Target, a four helix bundle protein from Candidatus Chloroploca: MQQWDVDVQRRTLVYANKILDVVDRLPNARSASILANQLGRSATSVMANHAESTRARSVAEKIAKQGLCLQELQESHAWLALLKLRTYCDVESCDELLKETDELIGLFVASIKRFTNQ

Starting design, a 63-residue minibinder: QRSDAAKELLETLREFPIRVVEKLLEDIDDDDEGGEAIREVAAKFLARQPEVAEKVLKLMQSN

The two are predicted to dock like this:
Amino acid sequence: MQQWDVDVQRRTLVYANKILDVVDRLPNARSASILANQLGRSATSVMANHAESTRARSVAEKIAKQGLCLQELQESHAWLALLKLRTYCDVESCDELLKETDELIGLFVASIKRFTNQ
Amino acid sequence: QRSDAAKELLETLREFPIRVVEKLLEDIDDDDEGGEAIREVAAKFLARQPEVAEKVLKLMQSN
């Protein structure tokens, strides 16, 4: 297993765990519960899809799985932004995770493009 | 108030994936198998956005 794959897997795990900390602190409003479920699923799916990409048997499959990571990160971005808009989470926690979401998106874009240069 | 912020959020959700796709497609070779895979990722990424935007709208209208 390449060190890059190990480092990215760890980063997606830390991201998912921080997202779950936010989810656990959401208020008991009906829309907050729906957002908790949506965000929890999308953020943990980033980690799961990256793990699948490390076991891909072709470059095309690896690109496709990391593309799924991009889809889940974009969805997570939307849920975090909506949590912030509705003031369901503290601004600093949401901004930190929105920043990490953007950084992970850039990371997966760069990773996907590296596979085509190989 | 929230109406203006909600409109800005929806505009961001529409524009942000376009910028991601532009970065993905920058400098790729159309004749390469890797380029085909990236174009498929980009197409699926853009196709997902109306679904996300619809869910955001529904949640903004509840409570």
């Amino acid at each position: 297993m390449q060190q890059w794959d190990v480092d990215v897997q760890r980063r997606t795990l830390v991201y998912a765990n921080k997202i779950l900390d936010v989810v656990d602190r959401l208020p008991n409003a009906r829309s907050a519960s729906i957002l908790a479920n949506q965000l929890g699923r999308s953020a943990t799916s980033v980690m799961a899809n990256h793990a699948e990409s490390t076991r891909a048997r072709s470059v095309a499959e690896k690109i496709a799985k990391q593309g799924l990571c991009l889809q889940e990160l974009q969805e997570s971005h939307a849920w975090l932004a909506l949590l912030k808009l509705r003031t369901y989470c503290d601004v600093e926690s949401c901004d930190e995770l929105l920043k990490e979401t953007d950084e992970l998106i850039g990371l997966f874009v760069a990773s996907i493009k590296r596979f085509t240069n190989q | 108030q929230r109406s203006d912020a909600a409109k800005e959020l929806l505009e961001t959700l529409r524009e942000f994936p376009i910028r991601v796709v532009e970065k993905l497609l920058e400098d790729i070779d159309d004749d390469d198998e890797g380029g085909e895979a990236i174009r498929e990722v980009a197409a699926k990424f853009l196709a997902r956005q109306p679904e996300v935007a619809e869910k955001v709208l529904k949640l903004m209208q509840s409570n």

The structures and binding outcomes described here are all computed; none has been measured in an experiment.

## Design 1: L9, E26, K55 and V56

Which direction does the predicted affinity for the target move with L9->I + E26->F + K55->R + V56->T? The parent sequence, meaning the best design so far, is here the starting design. Its L9, in helix 1, lies against the target's A81 and L82. E26, in the loop, hydrogen-bonds through its backbone to the target's K113. K55 and V56, in helix 2, both rest on the target's W79.

Result: Downward, by a wide margin in the prediction. The parent sequence is kept. The model finds no reliable placement for this variant, so its new contacts are unknown. One plausible factor is V56->T, which puts a polar group beside W79, but four substitutions came together and none can be singled out.

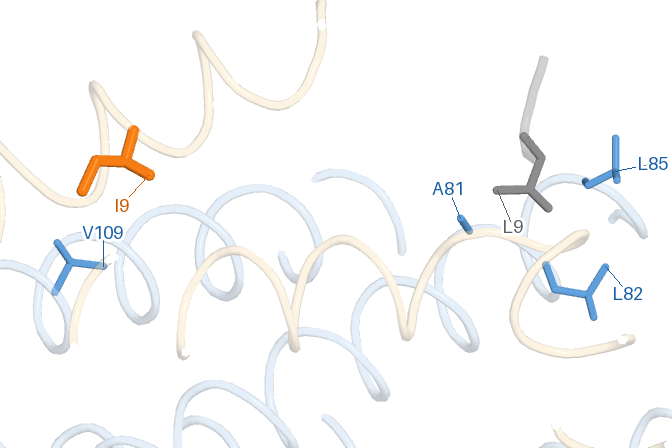
Close-up of L9->I laid onto the earlier design's pose, with the old side chain in gray, the new one in orange and the target's A81, L82, L85 and V109 in blue. The close-ups each come from a single predicted structure, whose polar contacts are dashed; some don't hold up in repeat predictions, and the text doesn't count them.

## Design 2: F16

Does F16->L reduce predicted binding to the target? In the parent sequence, F16 sits in helix 1 and its ring contacts the target's Q74, H77 and I105.

Result: Yes, the model expects plainly weaker binding, and F16 stays. No dependable complex is predicted, so the leucine's contacts cannot be read. Leucine is greasy too, but it is smaller and has no aromatic ring, so it may fill this spot less well.

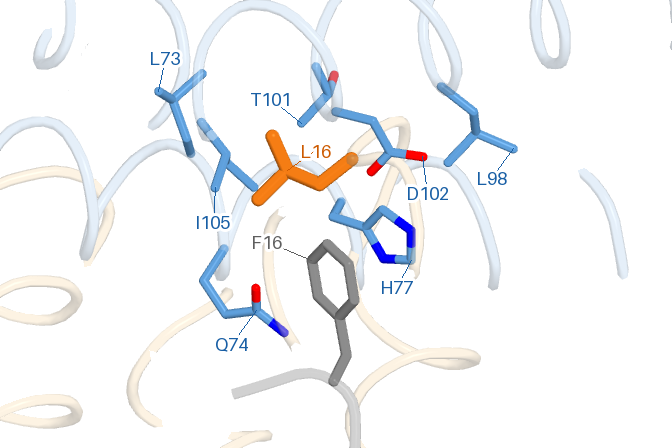
Close-up of F16->L laid onto the earlier design's pose, with the target's L73, Q74, H77, L98, T101, D102 and I105.

## Design 3: G34

Identify the impact of G34->F on the predicted binding strength of this binder. G34 is near the start of helix 2. Having no side chain, it makes only slight contact with the target's I63 and T116.

Result: Predicted binding strength decreases sharply, and G34 is retained. The model cannot settle how this variant would dock. A likely reason is size: a large ring now has to fit where there was almost nothing.

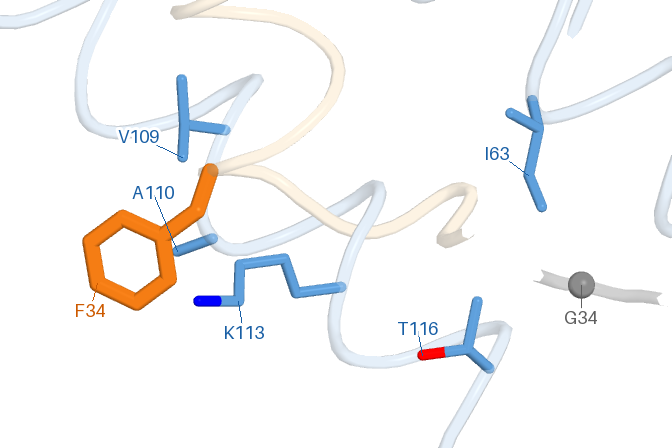
Close-up of G34->F laid onto the earlier design's pose, with the target's I63, V109, A110, K113 and T116.

## Design 4: V56

Which direction does the predicted affinity move with V56->Q? V56, in helix 2, lies against the target's W79. This substitution tests the position by itself.

Result: Far downward, according to the model, so V56 remains. No trustworthy arrangement emerges for Q56. The probable reason is polarity: glutamine replaces a greasy side chain next to a large aromatic one.

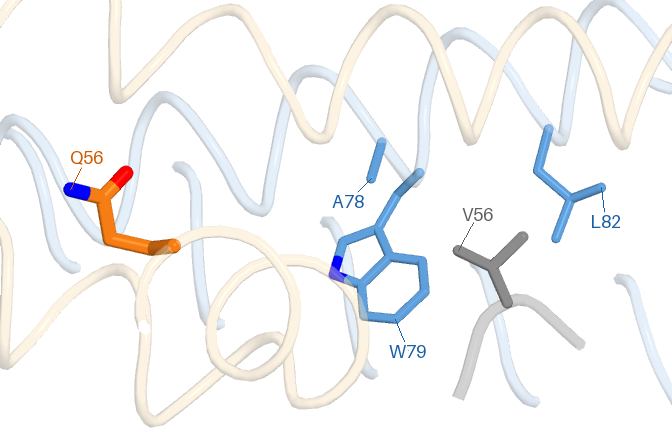
Close-up of V56->Q laid onto the earlier design's pose, with the target's A78, W79 and L82.

## Design 5: L13, L24, R48 and Q49

Does L13->G + L24->H + R48->K + Q49->D reduce predicted binding to the target? In helix 1, L13 contacts the target's A78, and L24 nestles among its L70, V109 and I112. In helix 2, R48 hydrogen-bonds to the target's Q71 and forms a salt bridge with its E75, though it also lies near the like-charged R41 of the target. Q49 only grazes Q74.

Result: Yes, it is predicted to reduce it greatly, and all four parent residues stay. The variant's contacts are not resolved. Two greasy leucines are lost at once, which may well matter, but the design cannot divide the blame.

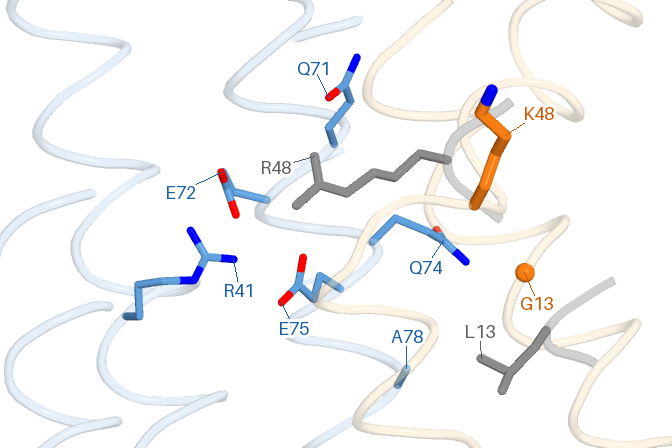
Close-up of R48->K and L13->G laid onto the earlier design's pose, with the target's R41, Q71, E72, Q74, E75 and A78.

## Design 6: R2, F16, I38 and V56

Identify the impact of R2->H + F16->H + I38->F + V56->K on predicted binding strength. R2, in helix 1, is close to the target's R86, which carries the same charge. F16 contacts Q74, H77 and I105. I38, in helix 2, meets I112, K113 and T116, and V56 covers W79.

Result: Binding strength decreases by a large amount in the prediction, and none of the four is adopted. Again there is no firm model of the complex. Swapping greasy F16 and V56 for more polar side chains may contribute, but the separate effects are unknown.

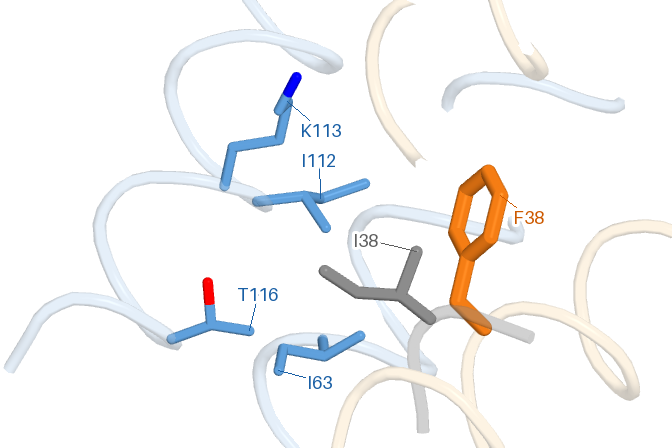
Close-up of I38->F laid onto the earlier design's pose, with the target's I63, I112, K113 and T116.

## Design 7: V52

Which direction does the predicted affinity move with V52->K? V52, in helix 2, makes only light contact with the target's E75 and A78.

Result: Downward, plainly though not drastically, in the model's estimate. V52 stays. Lysine's charge is opposite to that of E75, yet no gain is predicted, and the new contacts are too uncertain to explain why.

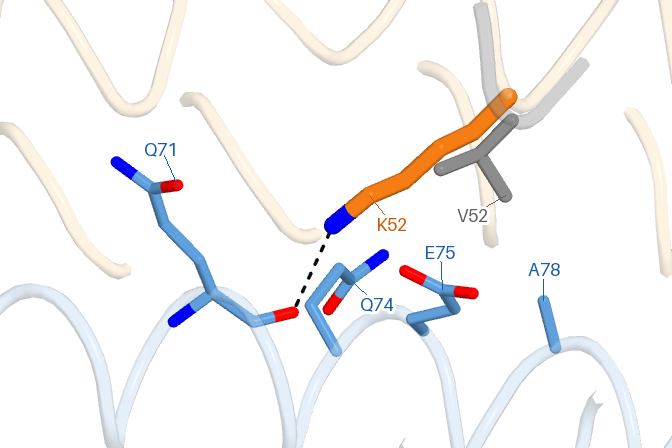
Close-up of V52->K, with the target's Q71, Q74, E75 and A78.

## Design 8: K44 and R48

Does K44->L + R48->H reduce predicted binding to the target? K44, in helix 2, just brushes the target's Q71. R48 hydrogen-bonds to Q71 and pairs with the oppositely charged E75.

Result: Yes, predicted binding falls a long way, and both parent residues are kept. The variant's position on the target is unclear. Histidine is shorter than arginine and often uncharged, so the pairing with E75 may suffer, though K44->L could also play a part.

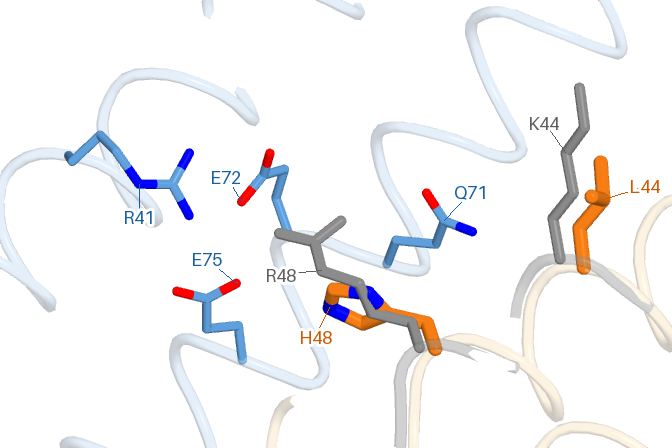
Close-up of R48->H and K44->L, with the target's R41, Q71, E72 and E75.

## Design 9: A5, K44, F45 and Q49

Identify the impact of A5->E + K44->R + F45->L + Q49->F on predicted binding strength. A5, in helix 1, scarcely reaches the target's L85. In helix 2, K44 brushes Q71, F45 contacts L70, Q71 and Q74, and Q49 grazes Q74.

Result: Binding strength is predicted to increase greatly, and all four substitutions are carried forward. E5 now lies along L85. R44 still only brushes Q71, L45 keeps L70 and Q71 but not Q74, and F49 has no lasting contact with the target. Elsewhere, the binder's E33 reaches A60 and I38 gains I63 while losing K113. These modest shifts do not account for so large a gain, and no single substitution can claim it.

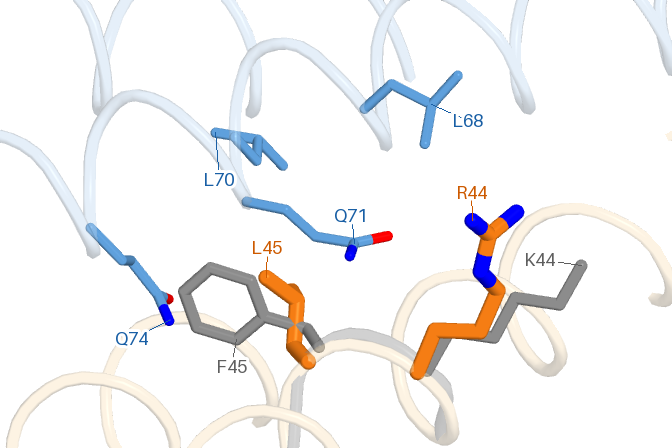
Close-up of F45->L and K44->R, with the target's L68, L70, Q71 and Q74.

## Design 10: I38

Which direction does the predicted affinity move with I38->V? In the new parent sequence, I38 contacts the target's I63, I112 and T116.

Result: Nowhere; it stays about level in the prediction, and I38 is kept. V38 holds I63 and T116 but gives up I112, while the binder's E26 gains a salt bridge with K113. Valine is slightly smaller but just as greasy, which probably explains why so little changes.

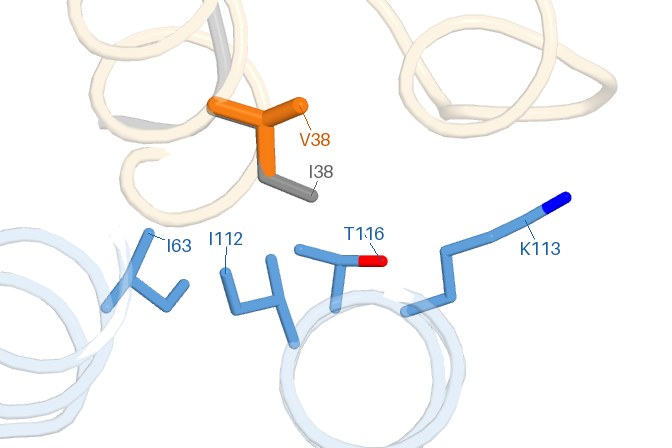
Close-up of I38->V, with the target's I63, I112, K113 and T116.

## Design 11: I28 and V52

Does I28->V + V52->L reduce predicted binding to the target? I28, in the loop, has no lasting contact with the target. V52 sits lightly near E75, A78 and W79.

Result: No, the model expects a plain increase, and both substitutions join the parent sequence. V28 still touches nothing steadily, whereas L52 rests firmly on Q74, E75 and W79. Leucine's extra length is the likelier source of the gain, although the two changes were not separated.

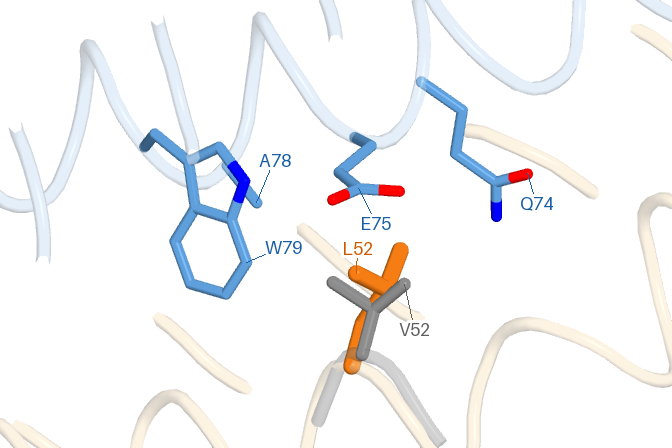
Close-up of V52->L, with the target's Q74, E75, A78 and W79.

## Design 12: A47

Identify the impact of A47->E on predicted binding strength. A47 is in helix 2 and has no steady contact with the target.

Result: Binding strength is essentially unaffected in the prediction, and A47 stays. E47 finds no steady partner either, though the neighboring R48 loses its contact with Q74. A side chain that does not meet the target has little direct influence on it.

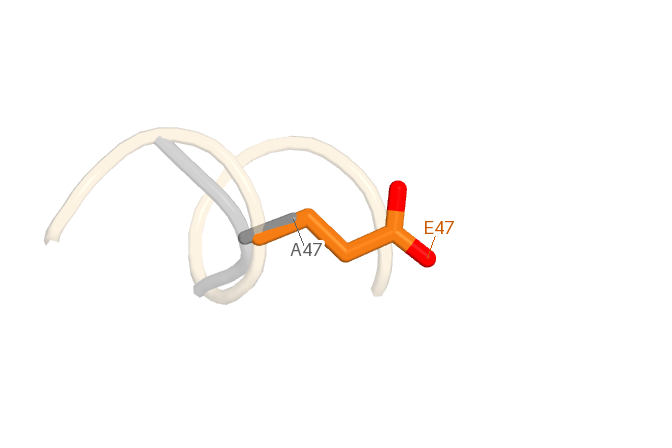
Close-up of A47->E, with no target residue near enough to be drawn.

## Design 13: L24

Which direction does the predicted affinity move with L24->V? L24, in helix 1, fits among the target's L70, V109 and I112, and its backbone hydrogen-bonds to K113.

Result: Downward, and steeply, in the model's view. L24 is retained. No reliable contacts can be given for V24. Valine is greasy but shorter, so it probably fills this pocket of greasy residues less completely.

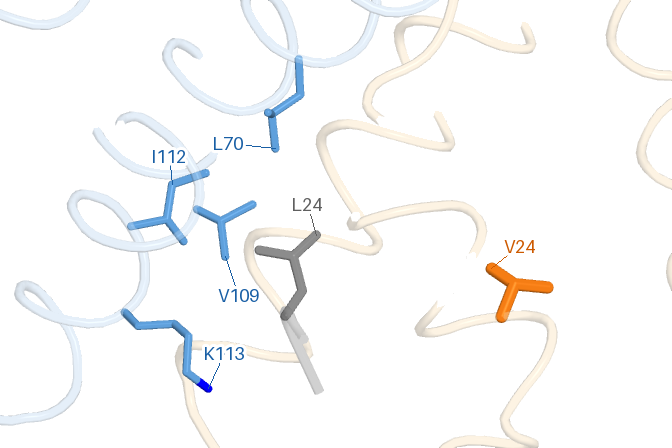
Close-up of L24->V laid onto the earlier design's pose, with the target's L70, V109, I112 and K113.

## Design 14: R48

Does R48->K reduce predicted binding to the target? R48 contacts Q74 and forms a salt bridge with E75. The same substitution appeared in design 5, but among three others.

Result: No, it plainly increases it by prediction, and K48 is carried forward. K48 keeps the salt bridge with E75 and now touches Q71 as well as Q74. Lysine preserves the positive charge that suits E75, and the broader contact may add the rest.

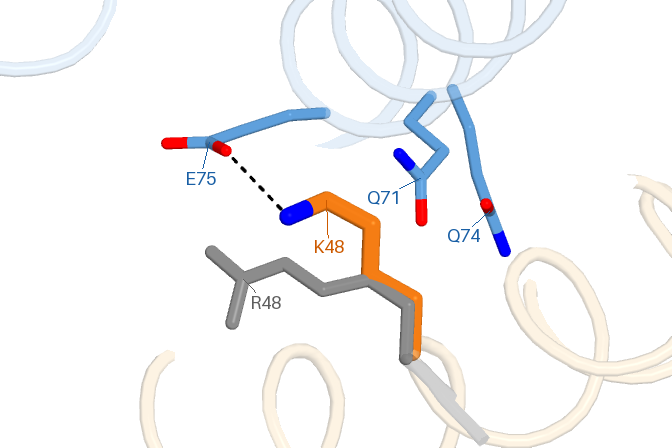
Close-up of R48->K, with the target's Q71, Q74 and E75.

## Design 15: P17

Identify the impact of P17->T on predicted binding strength. P17, in helix 1, barely meets the target's Q74.

Result: Binding strength is predicted to increase plainly, and T17 is carried forward. T17 hydrogen-bonds to Q74, something proline's side chain cannot do, and this probably helps. Elsewhere, the binder's L9 touches A81, R19 forms a salt bridge with D102, and L45 regains Q74.

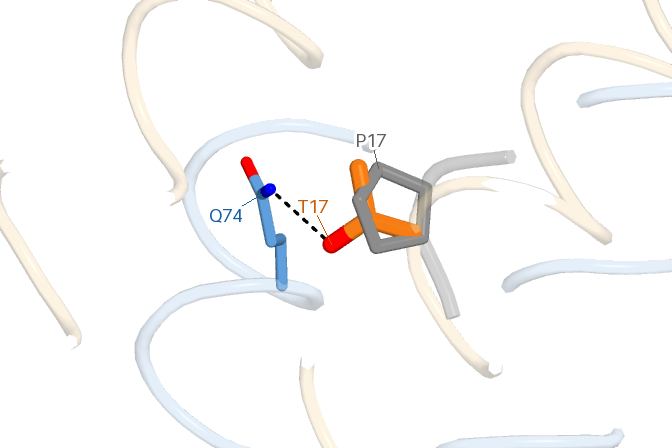
Close-up of P17->T, with the target's Q74.

## Design 16: F16, L25, A37 and S62

Which direction does the predicted affinity move with F16->L + L25->A + A37->E + S62->I? F16 contacts H77 and I105, and L25, also in helix 1, only skims K113. A37, in helix 2, lies on A60 and I63, while S62, in the end loop, is loosely near S31 and R86.

Result: Nowhere; the prediction is about level, and the parent sequence is kept. L16 and E37 hold the same contacts as before, A25 still skims K113, and I62 stays near R86 only. The salt bridge between R19 and D102 disappears. Gains and losses may cancel among the four, so none is shown to be harmless alone.

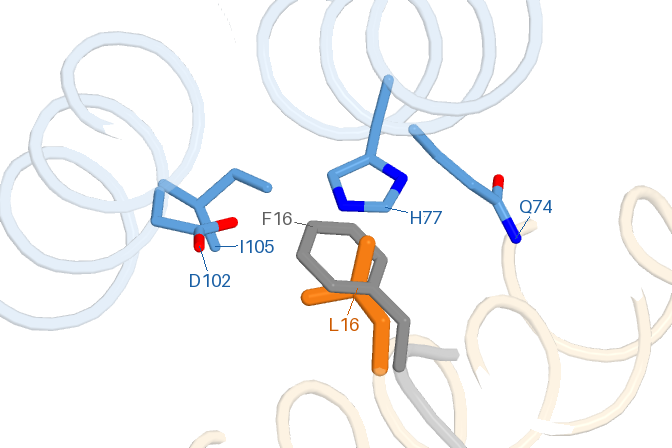
Close-up of F16->L, with the target's Q74, H77, D102 and I105.

## The overall best

The best design is the one reached with P17->T, predicted to bind far better than the start. It carries A5->E, P17->T, I28->V, K44->R, F45->L, R48->K, Q49->F and V52->L.

Final sequence: QRSDEAKELLETLREFTIRVVEKLLEDVDDDDEGGEAIREVAARLLAKFPELAEKVLKLMQSN

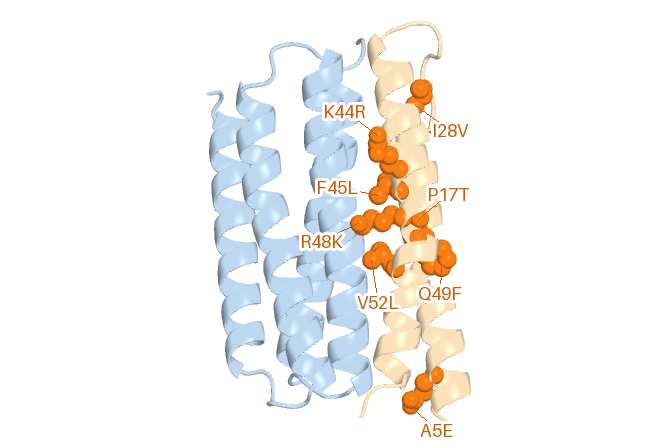
The whole final complex, with the target in pale blue, the binder in pale orange and the side chains that differ from the start as orange spheres.

## What this target wants from a binder

The predictions favor a greasy core flanked by a few well-placed polar contacts. L24 carries much of it: leucine suits the target's L70, V109 and I112, and even valine is predicted to cost a great deal. V56 should stay greasy beside W79, since glutamine alone fares far worse, and threonine and lysine appear only in failing combinations. At 52, leucine looks better than valine and lysine worse, though leucine arrived with I28->V. Position 38 accepts isoleucine or valine.

F16 is the safer choice near H77 and I105. Leucine there is predicted to hurt the starting design, yet it is tolerated in a later combination. G34 should stay small.

Among polar positions, 48 wants a positive charge facing E75, with lysine favored over arginine in the later parent sequence, and 17 benefits from threonine's hydrogen bond to Q74. What to avoid, on these predictions, is polar side chains against W79, bulk at G34, and trimming L24.